User: The target is a ROK family protein from Frankia.

Target sequence: MYAVDIGASAIKQAIVDTGPPSRIVTALPTLRLPPSPTFHAVQERILTALTGAADVEQVAIATPGAIDADGTVVRAGAIQGYTGIHWPTLLAGFFPDLRGRVHVVNDGAAATWAEYQRRGHTGTHVHFALGSGIGGGIALGGQLALGTPPGPAGLGHILVDPASTVRCSCTRTGCVETLAGARAVRRGYQPSPPAAPRRTSPTARTRVPTVAELVHKTQHGDLAARRTFDAAGYWLGTAAATVLNILAPDVITIGGGLAQAAASATGPDSGYLDAAQQALRQRAVPRLADRAVLTPAAYGPDGPLIGAALLATSDRDL

Starting minibinder: MSALELIVKKIEKTLGHEVAPDEIEEVREEIKEKGVDVDDTTKIWKLVRKMVKKFKKREKEKQ

Here is the predicted structure of the unmutated complex.
Amino acid sequence: MYAVDIGASAIKQAIVDTGPPSRIVTALPTLRLPPSPTFHAVQERILTALTGAADVEQVAIATPGAIDADGTVVRAGAIQGYTGIHWPTLLAGFFPDLRGRVHVVNDGAAATWAEYQRRGHTGTHVHFALGSGIGGGIALGGQLALGTPPGPAGLGHILVDPASTVRCSCTRTGCVETLAGARAVRRGYQPSPPAAPRRTSPTARTRVPTVAELVHKTQHGDLAARRTFDAAGYWLGTAAATVLNILAPDVITIGGGLAQAAASATGPDSGYLDAAQQALRQRAVPRLADRAVLTPAAYGPDGPLIGAALLATSDRDL
Amino acid sequence: MSALELIVKKIEKTLGHEVAPDEIEEVREEIKEKGVDVDDTTKIWKLVRKMVKKFKKREKEKQ
């Protein structure tokens, strides 16, 4: 099945075998987006990809934003002009053979479903999708927790710091997304001043390192890089403790590009994930905290692709 | 930008290489035959899809 994962900076694409076991059989090139992308930029890239592809019979789309029951984008801040877009109708207009063969799901919900199905359980599962911001979802009783239409705002909007002045894309302040996502890690990097004052200025450039560069710096003893990962991880763990107290989930998984990047650190207590685990254990009620573990996602950053494909093959509500 | 320039640019982006002058002429003839206007996005992409499929097949047969 052809699957896409629409992000704020790139569109990932792959051919997915829904199994069992579910896996990517063909990794296709990542499509880069301009900063602050418009729907036009996203559409052009998807139309180009589908035009260049051979024999696409089904399309599964994981996307940012709230998706209603008919597959319409109801709310999306990451892509300009995206509200009101209906991918099934739009793609069928360009590719008539795709009529009834285009399936759309929120990226966090897709990643949650992939992890839930991978484990084959009917209990309660919480998934945090760690990227530039924070997404994810909840599954329980064999189903995604989709709430009342147009659906939940997501785990990234858990309020963890009422004193924060960092404005979220949702227009509020204090959301865990703004404190624990990759954007927060990068914003929090503040190199230490020189050990002794000198006549020369220590600051020549102010370019903010990427997450990958900050992981490298942490591995080489940069304390400022370690501190920004520790701070962001602590806020993730605080949000995880909140959901642990409310839901008592059987498992809490973490996935996405930030989780993958943070896990590649080889030093003891390398920062983000260890800080998150520590905060989870410190802030959850003691009874629940004793056994609470943040578990790496089985699909890592590929969860949205896998989950979208799985939901597309199991969609019986047509 | 003309319909020809727009369509050729989309074909080249999809193929990953430039199209030959004779292939550009084929695209021009299809634009004229089908009456493709630069403002008709659906017809533009329909023609891009047709020409990409045709040129890929031709390239495969030359191997």

All structures and binding changes here are computer predictions, not laboratory measurements.

The first design changes the binder's K to R at position 46, in helix 3. What happens?

Model: The starting binder has no reliable placement on the target, so K46 has no contacts to cite. The mutation is predicted to boost binding greatly. R46 hydrogen-bonds to the backbone of the target's G93 and F94 and lies against F94 and P96. Its flat guanidinium group probably suits both jobs. This design becomes the template, the basis for further mutations.

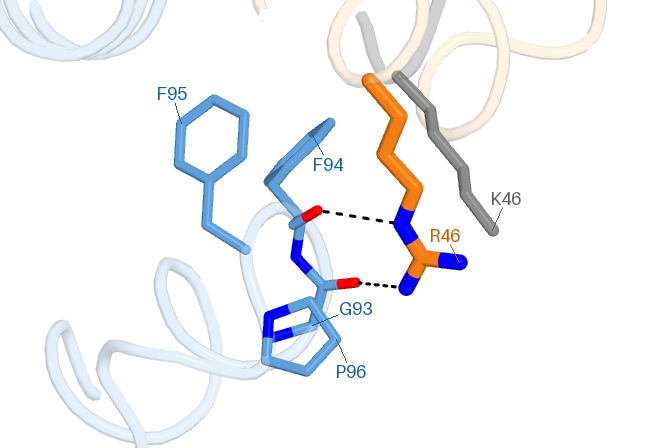
K to R at position 46 near target G93, F94, F95 and P96, with the old side chain gray, the new one orange and target residues blue. Dashes in these pictures mark polar contacts in a single prediction; the discussion ignores those that don't recur across predictions.

User: The binder's R49, also in helix 3, rests on target T51 and F95 and forms a salt bridge with D97. What about R to L at position 49?

Model: Binding is predicted to diminish sharply, and no dependable pose remains. Leucine offers a nonpolar surface but cannot pair with D97, which may explain the loss.

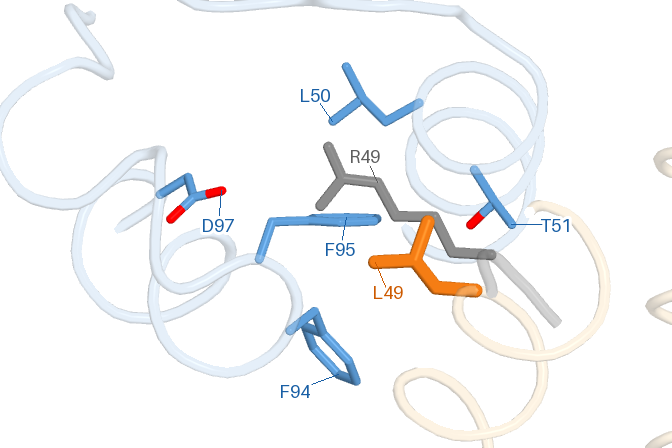
R to L at position 49, with target T51, F95 and D97.

User: And R to E at position 46, replacing the arginine that grips the target's G93 to P96 stretch?

Model: This is predicted to diminish binding greatly, leaving the binder's placement uncertain. Glutamate cannot donate hydrogen bonds to backbone carbonyls, and its negative charge likely suits them poorly.

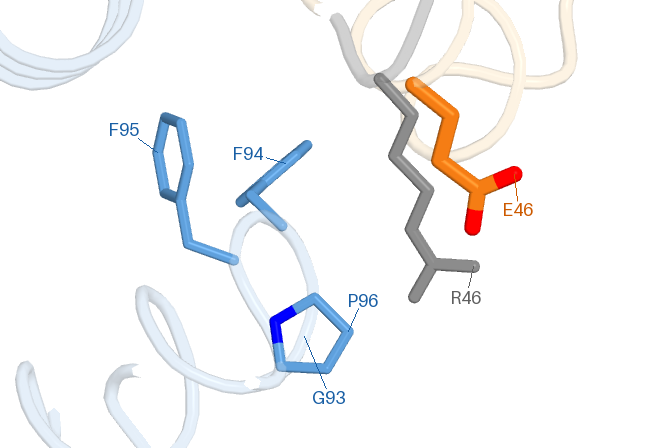
R to E at position 46, with target G93, F94, F95 and P96.

User: How does R to Y at position 49 fare, where arginine meets target T51, F95 and D97?

Model: It is predicted to diminish binding steeply, with no trustworthy pose. An aromatic ring might pair with F95, but tyrosine presumably cannot replace a flexible, positive side chain reaching D97.

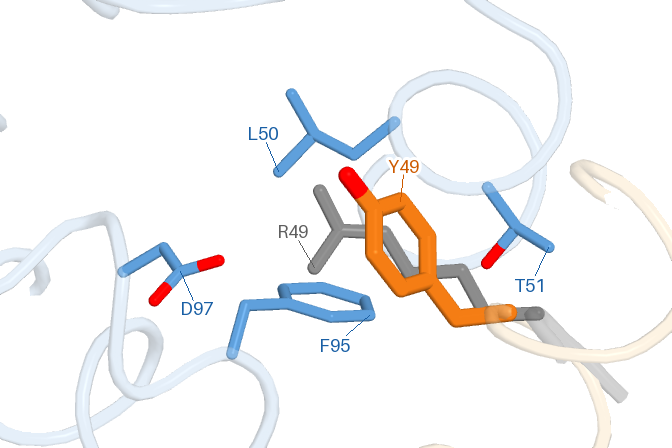
R to Y at position 49, with target T51, F95 and D97.

User: What about R to V at position 49, against those same target residues?

Model: Valine is predicted to diminish binding, though less severely. It still touches T51 and F95, but the salt bridge is gone, a likely cost. The binder's T14 and V52 gain packing on T51, while its T41 loses F94 and its W45 loses T51 and F95. The contacts don't establish why valine is tolerated better than leucine or tyrosine.

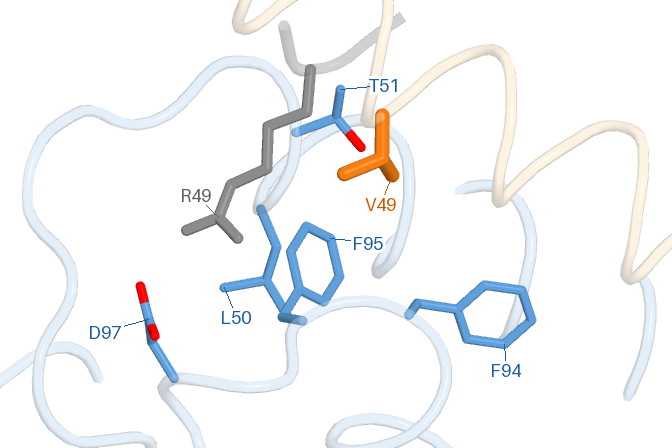
R to V at position 49, with target T51, F95 and D97.

User: The binder's L6, in helix 1, makes no consistent contact with the target. What does L to M at position 6 do?

Model: Predicted binding is essentially unchanged. Methionine makes no lasting contact either, as might be expected of a conservative swap away from the interface. The template keeps L6.

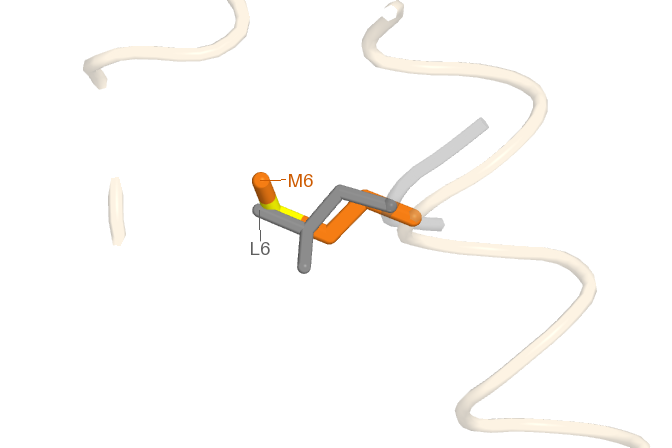
L to M at position 6, with no target residue near enough to show.

User: The binder's W45, in helix 3, lies across target E44, L47, T48, T51, F94 and F95. What about W to K at position 45?

Model: The mutation is predicted to diminish binding drastically, and the binder finds no reliable position. A thin, charged lysine probably cannot cover this broad, largely nonpolar patch as the indole ring does.

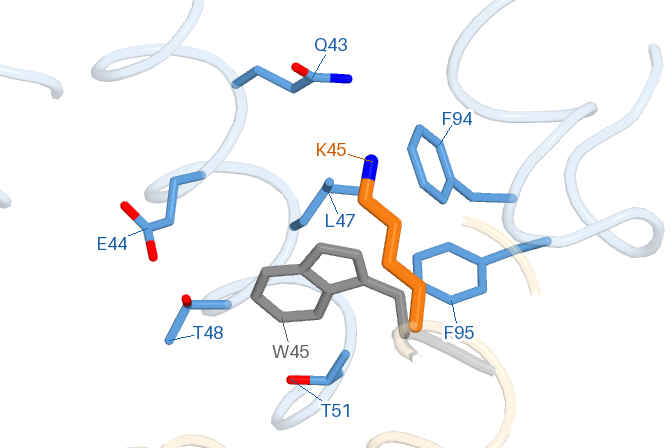
W to K at position 45, overlaid on the template's pose, with target E44, L47, T48, T51, F94 and F95.

User: In helix 1, the binder's K10 forms a salt bridge with target E44. How about K to I at position 10?

Model: Here binding is predicted to diminish greatly, without a credible pose. Isoleucine has no charge to offer E44, which suggests that this pairing helps hold helix 1 in place.

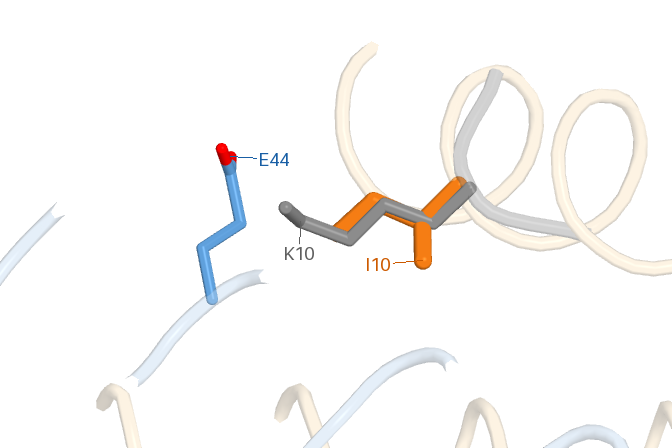
K to I at position 10, with target E44.

User: What happens with W to I at position 45, where tryptophan spans the target's helix around L47 and the F94 and F95 rings?

Model: Isoleucine is predicted to diminish binding sharply, again leaving the pose unresolved. Taken with the lysine result, this suggests that the site needs tryptophan's size and flat shape, beyond simple hydrophobicity.

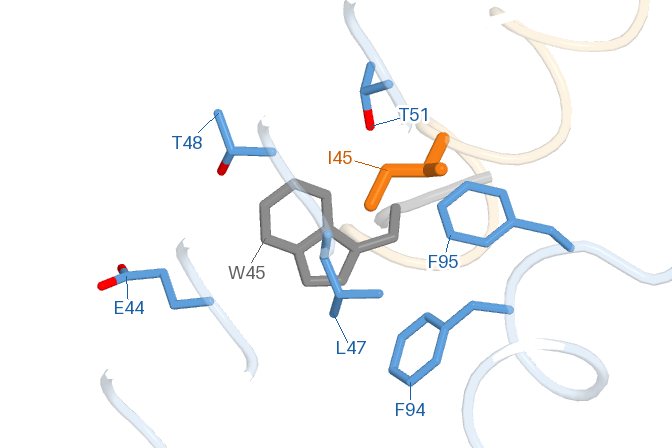
W to I at position 45, with target E44, L47, T48, T51, F94 and F95.

User: The binder's T42, in helix 3, touches target F94. What about T to D at position 42?

Model: That is predicted to diminish binding. D42 still touches F94, and the binder's T14 gains packing on target T51. A carboxylate is costly to strip of water, so it is probably a poor neighbor for the nonpolar ring.

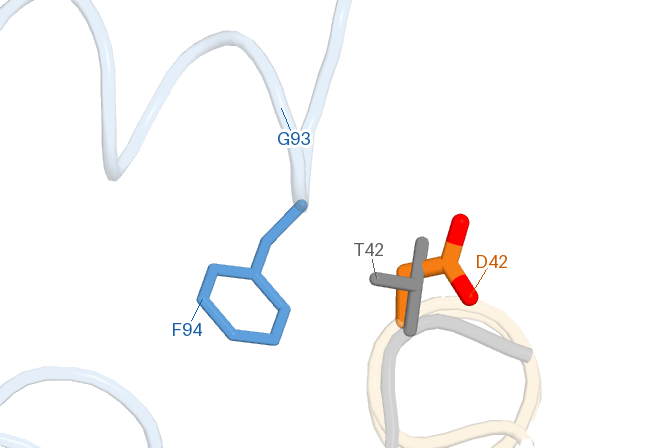
T to D at position 42, with target G93 and F94.

User: And T to I at position 42, beside the same target F94?

Model: This one is predicted to boost binding. I42 keeps the contact, and replacing threonine's hydroxyl with hydrocarbon likely gives the ring a better partner. The gain comes even though the binder's K13 now sits near the target's similarly charged R45. The new template carries R46 and I42.

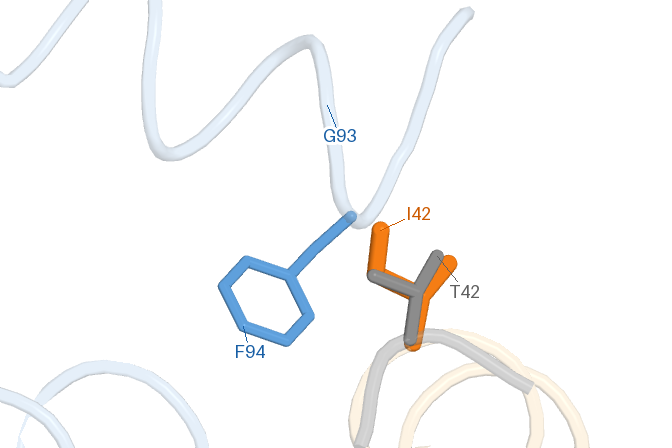
T to I at position 42, with target G93 and F94.

User: In this template, R49 still contacts target T51, F95 and D97. What does R to A at position 49 do?

Model: Alanine is predicted to diminish binding greatly, and no convincing pose emerges. It removes both the charge and most of the packing surface. Every replacement tried here gives up the D97 salt bridge, a plausible shared cause.

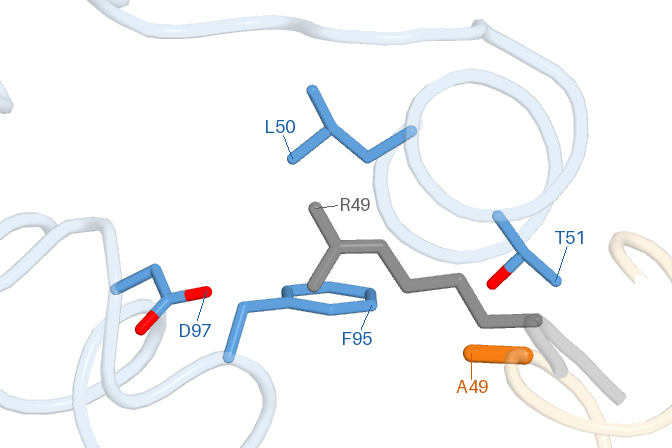
R to A at position 49, with target T51, F95 and D97.

User: The binder's R46 bonds to the backbone of target G93 and F94 and leans on F94, F95 and P96. What about R to K at position 46?

Model: Going back to lysine is predicted to diminish binding sharply, even with I42 present. K46 only grazes G93 and F94. The binder's T14 loses its hydrogen bond to T51 and its W45 loses E44 and F95, although its V52 gains T51. Positive charge alone seems insufficient; arginine's reach and flat, hydrogen-bonding tip probably matter.

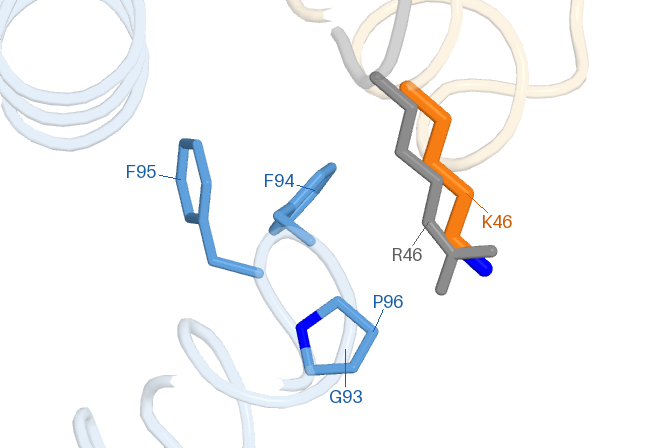
R to K at position 46, with target G93, F94, F95 and P96.

User: In helix 1, the binder's T14 hydrogen-bonds to target T51. How does T to I at position 14 fare?

Model: The swap is predicted to boost binding. I14 packs against T51, as does the binder's V52. The binder's W45 loses E44 and T51, and its K13 is no longer close to target R45. Nonpolar packing and less charge repulsion may together outweigh the lost contacts. I14 joins the template.

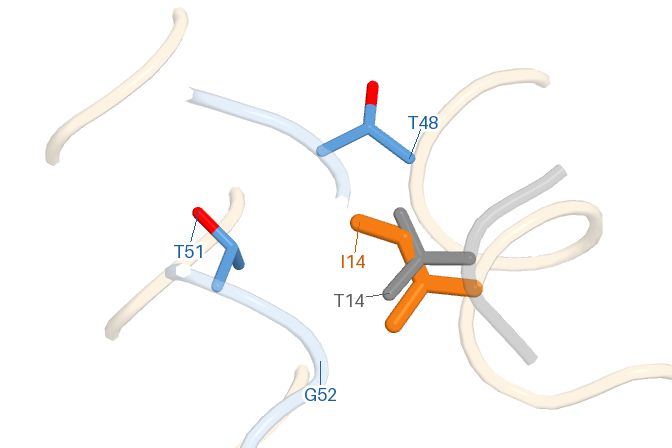
T to I at position 14, with target T48, T51 and G52.

User: Which design is best overall, and what does this target want from a binder?

Model: The best combines K to R at position 46, T to I at position 42 and T to I at position 14. It has a confidently modelled interface and is predicted to bind far better than the start.

Final sequence: MSALELIVKKIEKILGHEVAPDEIEEVREEIKEKGVDVDDTIKIWRLVRKMVKKFKKREKEKQ

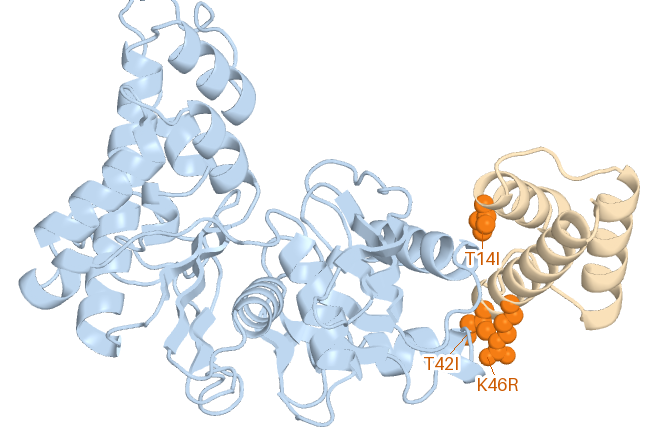
The final complex, with the target pale blue, the binder pale orange and the mutated side chains as orange spheres.

The predictions favor three anchors on the binder's helix 3: a broad tryptophan at 45 over target L47, T48, F94 and F95; arginine at 46 for the G93 and F94 backbone; and arginine at 49 to lie on T51 and F95 and pair with D97. Around these, they favor a positive lysine at 10 facing target E44, and nonpolar isoleucines at 42 against F94 and at 14 against T51. The binder's T41, V52 and K56 also meet target F94, T51 and the G52 backbone, respectively, but their importance is untested.

The predictions argue against acidic residues at binder positions 42 and 46, lysine in place of R46, smaller side chains at 45, and removing the positive charge at 10 or 49.